# Mutational analysis of an antibody Fv designed against a bacterial SMI1/KNR4 family protein

The starting design was an antibody Fv that sat across helices and neighbouring loops of a bacterial SMI1/KNR4 family protein.

Target: MNKVELKQLLISSGVPKDLFSLDGGLPNESLCLNNADGIWEVYYSERGMKSQLQKFTSEEEACNYFYKNVLELLS

Starting design: VH: QVQLQESGAGLVKPSETLSLTCGVAGGLDSKAEYSWIRQPPGKGLEWIGEIDTDGVTAYNPSLKSRVTISVDTSKSQFSLKLSSVTAADTAVYYCARDDSDDPDSFALAYWGQGTLVTVSS VL: DIQMTQSPSILSASVGDRVTITCRASQSIRKYVAWYQQKPGKAPTLVIYDATNLQSGVPSRFSGTESGTEFTLTISSLQPDDFATYYCQQTYWWVSTFGQGTKLEIK

The two are predicted to dock like this:
């Protein structure tokens, strides 16, 4: 899936607004998706730091990984 | 300085479509959510829905079957269409935006001045 | 849908009074409550965000609290400019909701 489809899926799945950011950054206690010069990053943001950073060259792989990890945060 | 202004027809006939546009001076922010809110005369605020610059929407379930919110990033505008209107849809309509500088805040920091739309034959 | 139950509907008070307006959420919304002030013929203006944070330019006599699903807006010493209608809003879930409003009146 792409980033737009991911956001639509997160909304329809009832994921609260504060659990994620699809625009990177360092929000409090959120799973984040970012694209830095064609490299997709998925990380957890806490206390102003990235943790468990994973990198992907494919948007589809990054978004699928993101969705799986958001569901794990909810469980 | 973010400034929002509603525009559109102030009078709509029953069963027709209400159509409004919000112009966003300073441009659309890809990190912001843009909302429509309405207020019938003498009554409270009702959230209609919101949209981001990618066109991803969320709608009030009570209105979802009749509402479409869209965005035109080239014109720095977002719009509201509400179909099959009745007198109950007479209200002041506001557009609003959250504060994109605070990723942990979802409150509506910026509001247009509002525009009255009257549904009357 | 999350209901935001606001009370009282009308609050009569005098300048200098301490007033409190309450909003109760039908389920958990964590801190994600905003409070708005609206004067007749004007758009709402943001007063409090995230339950307790004062919006820039808002006087320090305004404050907010959170306890479970109960949220309050307090004005510690009411001024003439504070007579208005106040709304709470939950912003946690994608389908956002407003409380019914509280009209704060003289006397």
């Amino acid at each position: 899936m792409n980033k737009v489809e991911l956001k639509q899926l997160l909304i329809s799945s009832g994921v609260p607004k504060d659990l994620f950011s699809l625009d990177g950054g360092l929000p409090n206690e959120s799973l984040c998706l970012n694209n830095a010069d064609g490299i997709w990053e998925v990380y957890y943001s806490e206390r102003g730091m990235k943790s468990q950073l994973q990198k992907f060259t494919s948007e589809e792989e990054a978004c699928n990984y993101f969705y799986k990890n958001v569901l794990e945060l909810l469980s | 300085q973010v400034q929002l202004q509603e525009s559109g027809a102030g009078l709509v006939k029953p069963s027709e479509t209400l159509s409004l546009t919000c112009g966003v001076a300073g441009g659309l922010d890809s990190k912001a959510e843009y909302s429509w809110i309405r207020q019938p005369p003498g009554k409270g605020l009702e959230w209609i829905g919101e949209i981001d610059t990618d066109g991803v929407t969320a709608y009030n379930p009570s209105l979802k079957s009749r509402v479409t919110i869209s965005v035109d990033t080239s014109k720095s505008q977002f719009s509201l269409k509400l179909s099959s209107v009745t007198a109950a849809d007479t209200a002041v309509y506001y557009c609003a935006r959250d504060d994109s500088d605070d990723p942990d805040s979802f409150a509506l920091a910026y509001w247009g001045q509002g525009t009255l739309v009257t549904v009357s034959s | 849908d999350i209901q935001m139950t606001q009370s009282p509907s009308i609050l009569s008070a005098s300048v200098g009074d301490r007033v409190t307006i309450t909003c109760r959420a039908s389920q958990s919304i964590r801190k994600y409550v905003a409070w708005y002030q609206q004067k007749p013929g004007k758009a709402p203006t943001l007063v409090i965000y995230d339950a307790t944070n004062l919006q820039s330019g808002v006087p320090s006599r305004f404050s907010g609290t959170e306890s479970g699903t109960e949220f309050t807006l307090t004005i510690s010493s009411l001024q003439p400019d504070d007579f208005a209608t106040y709304y709470c809003q939950q912003t946690y879930w994608w389908v956002s909701t407003f409380g019914q409003g509280t009209k704060l009146e003289i006397k």

All structures and outcomes described here were computed, and none came from an assay. Residues are numbered sequentially along each chain, and those not assigned to the heavy or light chain belong to the target.

Heavy E33 and D52 formed salt bridges with target K7, and heavy E50 with K17. Heavy D54 and V56 lay against the target's first helix, heavy F106 covered K17 and D18, and heavy P103 and D104 reached the P27–N28 loop. Light R30 and Y32 engaged target D18, while light Y92, W93 and W94 lined the surface around I11, P16 and K17.

## Round 1

Heavy S30I + F106I changed a serine that grazed target D23 and the ring covering K17 and D18. The variant ranked lower than the starting design, which remained the template. Heavy I106 reached only K17, and light Y92 lost its backbone hydrogen bond to that lysine, although heavy E33 gained a salt bridge to it. Isoleucine was probably too short to replace the ring.

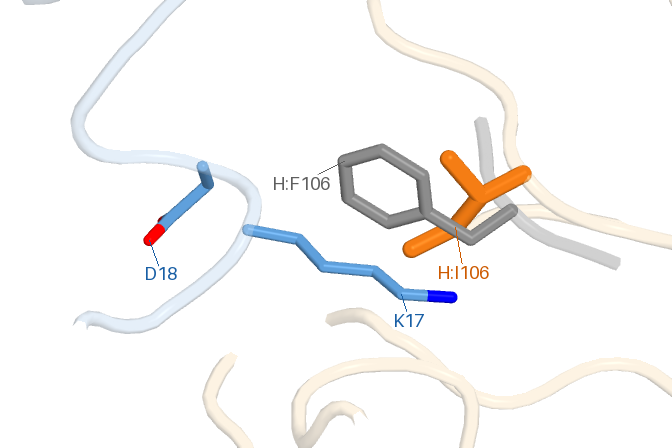
Heavy F106I beside target K17 and D18, with the old side chain gray, the new one orange and target residues blue. The close-ups each come from a single predicted structure, whose polar contacts are dashed; the text goes by what most predictions agree on, which may be fewer bonds.

## Round 2

Heavy F106G + light W94V removed the same ring along with a tryptophan that touched target K7, I11, K17 and F20 and hydrogen-bonded to the V15 backbone. The pair was predicted to diminish binding greatly. The complex could not be modelled reliably, perhaps because so much packing surface disappeared at once.

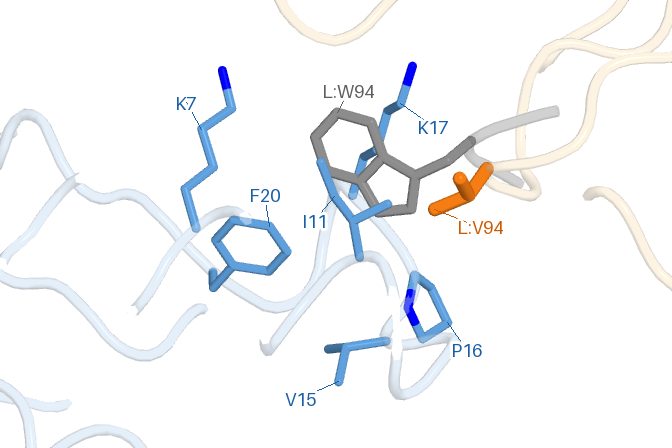
Light W94V with target K7, I11, V15, P16, K17 and F20.

## Round 3

Heavy A109L was combined with light Y92R + W93Y + W94L. The alanine had no persistent contact; light Y92 lay on target P16 and D18, light W93 on P16, and light W94 on the patch around I11. This design came out ahead in the prediction and became the template.

Light R92 kept the tyrosine's packing and backbone hydrogen bond to K17 while adding a salt bridge to D18, though light Y32 lost its hydrogen bond there. Light Y93 still covered P16, and light L94 touched only I11 and K17. The new charge pair plausibly helped, but no mutation was tested alone.

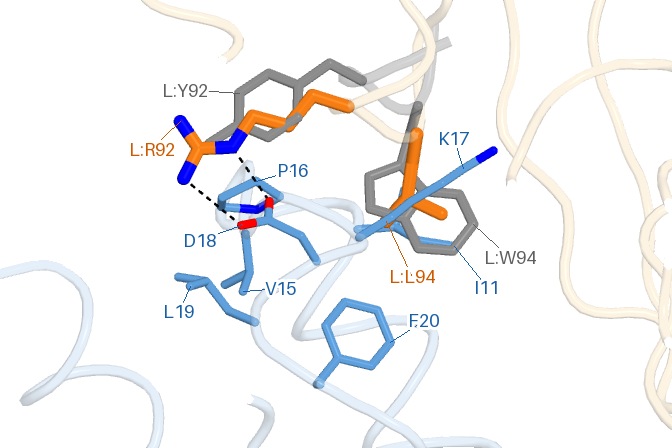
Light Y92R + W94L near target I11, P16, K17 and D18.

## Round 4

Heavy V56T + P103W + D104H + light R30Y altered, respectively, packing against target V4, K7 and Q8, a glancing contact with P27, a hold on P27 and N28, and a salt bridge to D18. The variant ranked far lower. Heavy W103 spread over G25, L26 and P27, but heavy H104 disengaged, heavy T56 and D54 both left V4, and light Y30 only brushed D18. The added packing apparently could not offset these losses.

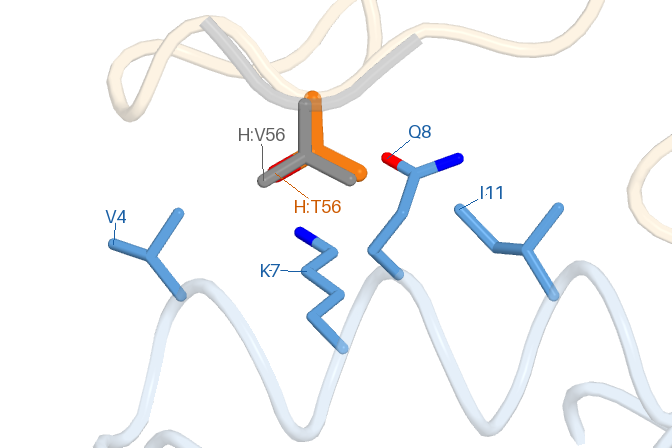
Heavy V56T with target V4, K7, Q8 and I11.

## Round 5

Heavy A58L + light Y32R + R92K + L94V involved residues resting on target I11 (heavy A58, light L94) and D18 (light Y32 and R92). A weaker binder was expected. Light R32 and K92 both paired with D18, but the lysine did not pack against it. Target K17 lost its contact with light position 94 and its salt bridge to heavy E50, which may have outweighed the extra charge pairing.

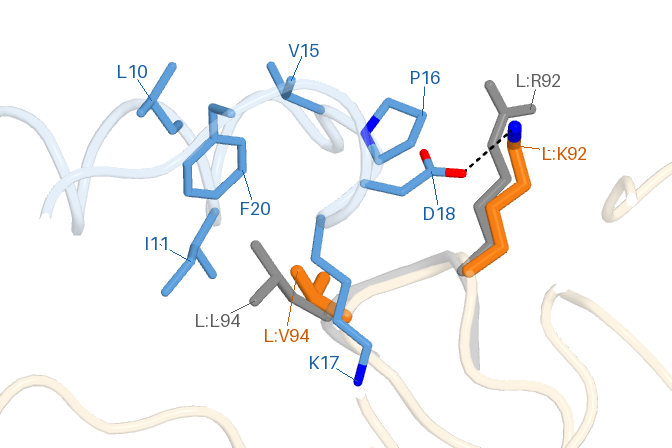
Light R92K + L94V near target I11, P16, K17 and D18.

## Round 6

Heavy E50G + V56Y replaced the acidic partner of target K17 and the valine lying on V4, K7 and Q8. The design came out far behind in the prediction. Heavy G50 made no lasting contact, heavy Y56 missed Q8, and heavy D52 and D54 lost their packing on the helix. Heavy E33 switched from K7 to K17, suggesting that it filled the vacancy at the expense of K7.

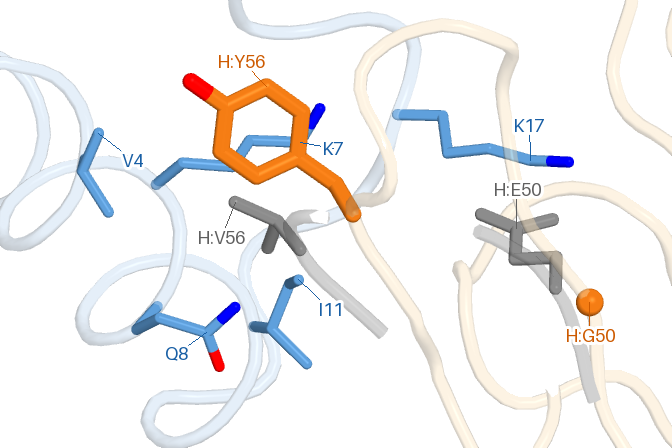
Heavy E50G + V56Y with target V4, K7, Q8, I11 and K17.

## Round 7

Heavy F106Y + light R30Y added a hydroxyl to the ring over target K17 and D18 and replaced an arginine paired with D18. The variant ranked lower. Heavy Y106 kept its packing and hydrogen-bonded to the K17 backbone, and heavy E33 gained a salt bridge to K17. However, light Y30 scarcely reached D18, and heavy D104 lost its bond to the N28 backbone. These losses probably mattered more than the gains.

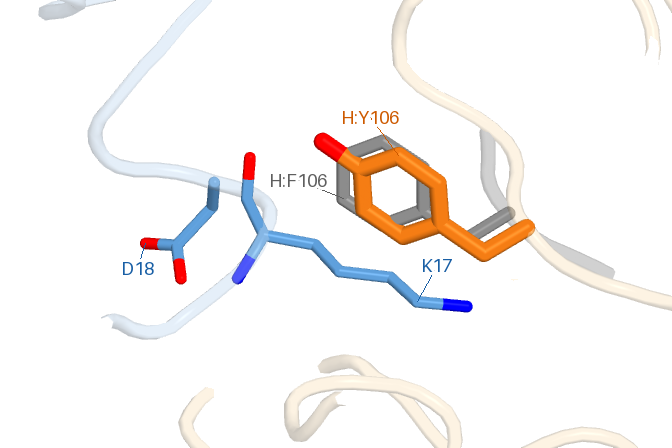
Heavy F106Y beside target K17 and D18.

## Round 8

Heavy D54S + D104E + light R92F + L94R changed, in order, contacts with target V4, the P27–N28 loop, the P16–D18 segment, and I11 and K17. A much weaker binder was expected, and no dependable arrangement of the complex emerged. Removing a positive charge beside D18 while adding one near I11 and K17 may have been unfavorable, but there were no contacts to confirm this.

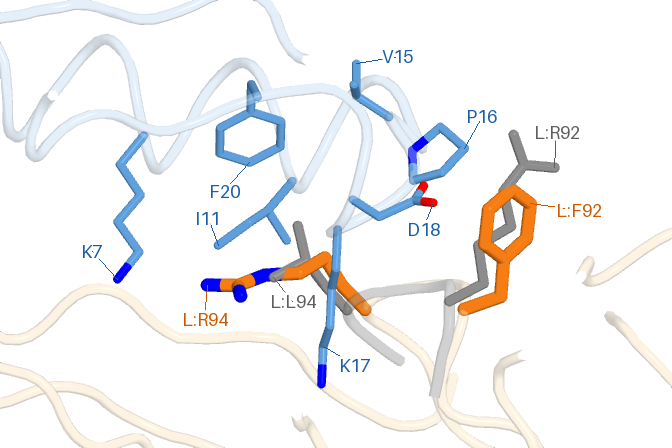
Light R92F + L94R near target K7, I11, P16, K17 and D18.

## Round 9

Heavy D52E + F106H + light R30N + L94E altered the salt bridges from heavy D52 to K7 and light R30 to D18, plus the hydrophobic side chains flanking K17. The set was predicted to diminish binding sharply.

Heavy E52 still paired with K7, but heavy H106 left D18, light N30 offered D18 only a hydrogen bond, and heavy D104 lost its bond to N28. Neighbouring heavy-chain acids also changed partners. Light E94 lay against I11 and K17, where the nonpolar isoleucine probably suited a carboxylate poorly.

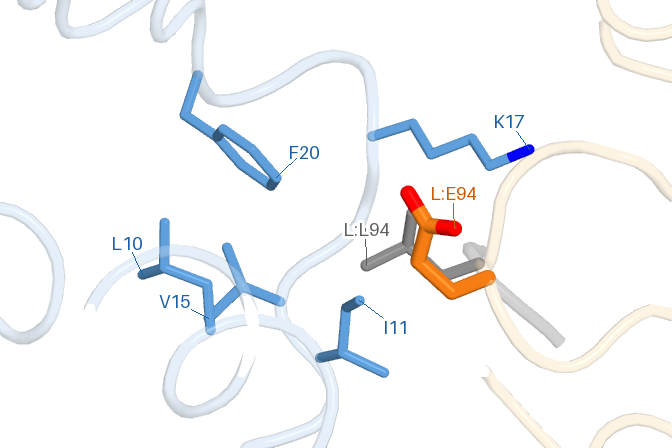
Light L94E with target L10, I11, V15, K17 and F20.

## Round 10

Heavy E50Y + D54E + D104E + light Y93W replaced residues contacting target K17, V4, the P27–N28 loop and P16, respectively. The variant came out behind in the prediction. Light W93 added a hydrogen bond to the G14 backbone and heavy E54 stayed on V4, while heavy E104 kept its bond to N28 but lost its packing. Heavy Y50 settled on I11, and heavy E33 picked up K17, perhaps an incomplete substitute for the original salt bridge.

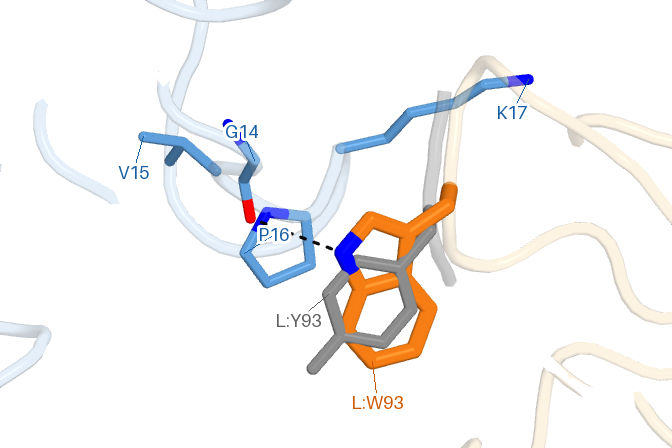
Light Y93W beside target G14, V15, P16 and K17.

## Round 11

Heavy E50W + D52E + D104F + light T91Y changed acids engaging target K17, K7 and N28, and a threonine at the fringe of K17. The design ranked far lower. Heavy W50 lay on I11, heavy F104 lay on D18 and P27, and light Y91 remained peripheral. Heavy E52 kept its salt bridge to K7, but heavy E33 lost its own, and heavy F106 left D18. Aromatic bulk seemed a poor exchange for specific polar contacts.

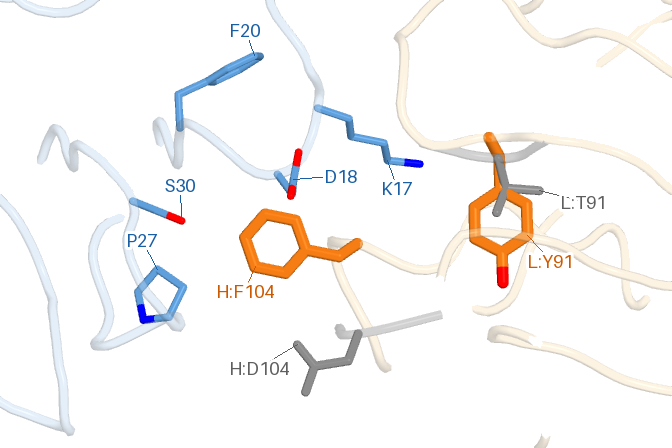
Heavy D104F + light T91Y near target K17, D18 and P27, with the old binder laid onto the new pose.

## Round 12

Heavy S30G + light T91N replaced residues that only skimmed target D23 and K17, respectively. Predicted binding was essentially unchanged, and the template was kept. The new residues were equally marginal, which suggested that neither hydroxyl had contributed much.

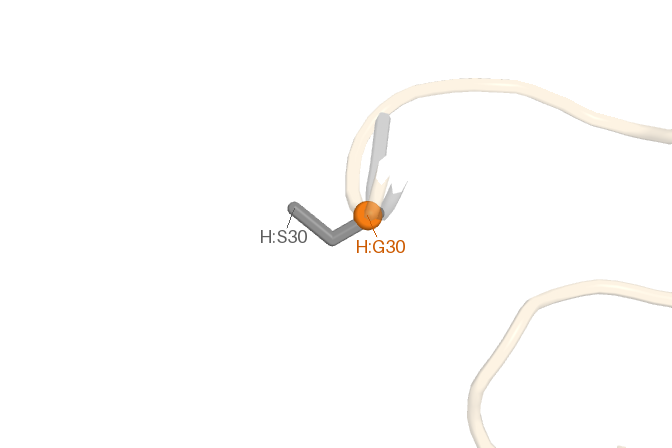
Heavy S30G, with no target residue near enough to be drawn.

## Round 13

Heavy D104L + light R30L + Y32R + Y93F changed the aspartate on the target's P27–N28 loop, a pair of D18 partners and the ring on P16. The combination was predicted to diminish binding. Light F93 stayed on P16, and light R32 formed a salt bridge to D18 as light L30 gave one up. Heavy L104 moved to D18, so release of the loop may have contributed.

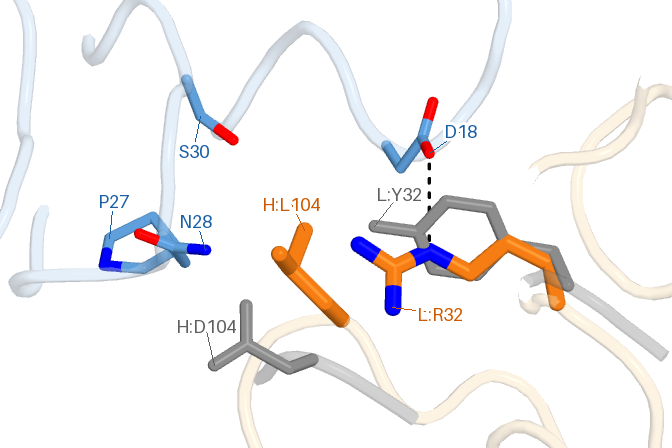
Heavy D104L + light Y32R with target D18, P27, N28 and S30.

## Round 14

Light Y32H + R92Y replaced a tyrosine resting on target D18 and returned an arginine paired with D18 to its starting identity. The variant came out far behind in the prediction. Light H32 gained a hydrogen bond to D18, and light Y92 preserved the packing and backbone bond. Only the salt bridge was lost, which supported a role for that charge, although the histidine could have shared responsibility.

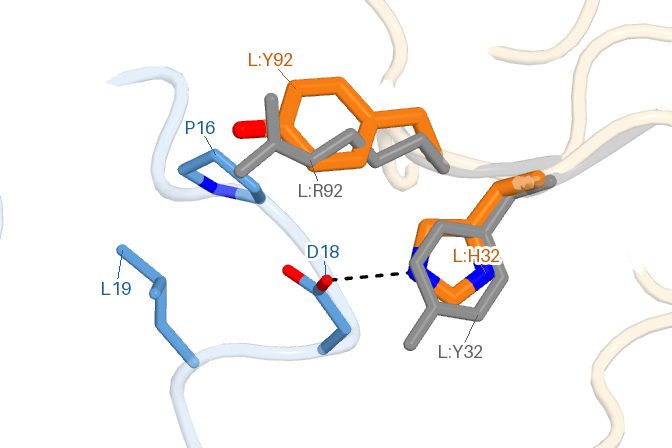
Light Y32H + R92Y beside target P16, D18 and L19.

## Round 15

Heavy D104F + light R30Y replaced the aspartate bonded to the target's N28 backbone and an arginine paired with D18. The result was expected to be a much weaker binder. Heavy F104 lay on P27 and N28 without the hydrogen bond, light Y30 hardly met D18, and heavy D52 lost its packing on K7. Round 7 shared light R30Y and fell less far, hinting at an additional cost from losing the aspartate.

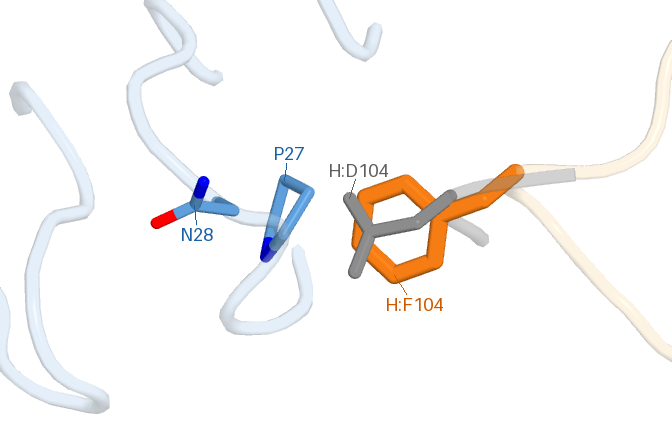
Heavy D104F against target P27 and N28.

## Round 16

Light T91V + V95P changed a threonine that brushed target K17 and a valine with no sustained target contact. The design ranked far higher and became the template. Light V91 remained marginal and light P95 stayed off the target, so direct contacts did not explain the gain. Proline restricts the backbone and valine favors nonpolar packing, so either might have steadied CDR-L3 in a suitable shape.

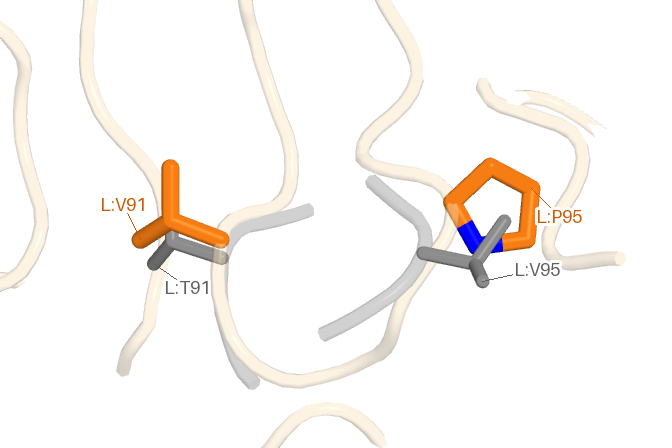
Light T91V + V95P, with no target residue near enough to be drawn.

## The final design and the target's preferences

The best design came from round 16 and carried heavy A109L + light T91V + Y92R + W93Y + W94L + V95P. It ranked far higher than the start, with a confidently predicted interface.

Final design: VH: QVQLQESGAGLVKPSETLSLTCGVAGGLDSKAEYSWIRQPPGKGLEWIGEIDTDGVTAYNPSLKSRVTISVDTSKSQFSLKLSSVTAADTAVYYCARDDSDDPDSFALLYWGQGTLVTVSS VL: DIQMTQSPSILSASVGDRVTITCRASQSIRKYVAWYQQKPGKAPTLVIYDATNLQSGVPSRFSGTESGTEFTLTISSLQPDDFATYYCQQVRYLPSTFGQGTKLEIK

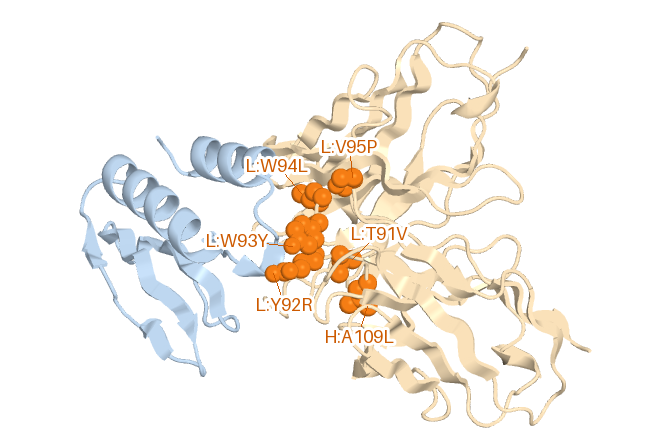
The final complex, with the target pale blue, the binder pale orange and side chains that differ from the start as orange spheres.

The predictions favored a binder that matched the target's charges: acids at heavy 33 and 52 for K7, glutamate at heavy 50 for K17, and arginines at light 30 and 92 for D18. They also favored aspartate at heavy 104, which both packed against the P27–N28 loop and hydrogen-bonded to its backbone.

The preferred packing came from valine at heavy 56 on the first helix, phenylalanine at heavy 106 over K17 and D18, tyrosine at light 32 on D18, an aromatic ring at light 93 on P16, and leucine at light 94 on I11. Heavy K31, D54 and P103 completed the rim at target D23, V4 and P27. Light V91 and P95 were favored together despite having little or no direct contact.

Because mutations always came in groups, these individual preferences remained inferences. The predictions consistently disfavored designs that gave up the charge at heavy 50, light 30 or light 92, or that replaced heavy D104 or F106, even when the substitute made new contacts of its own.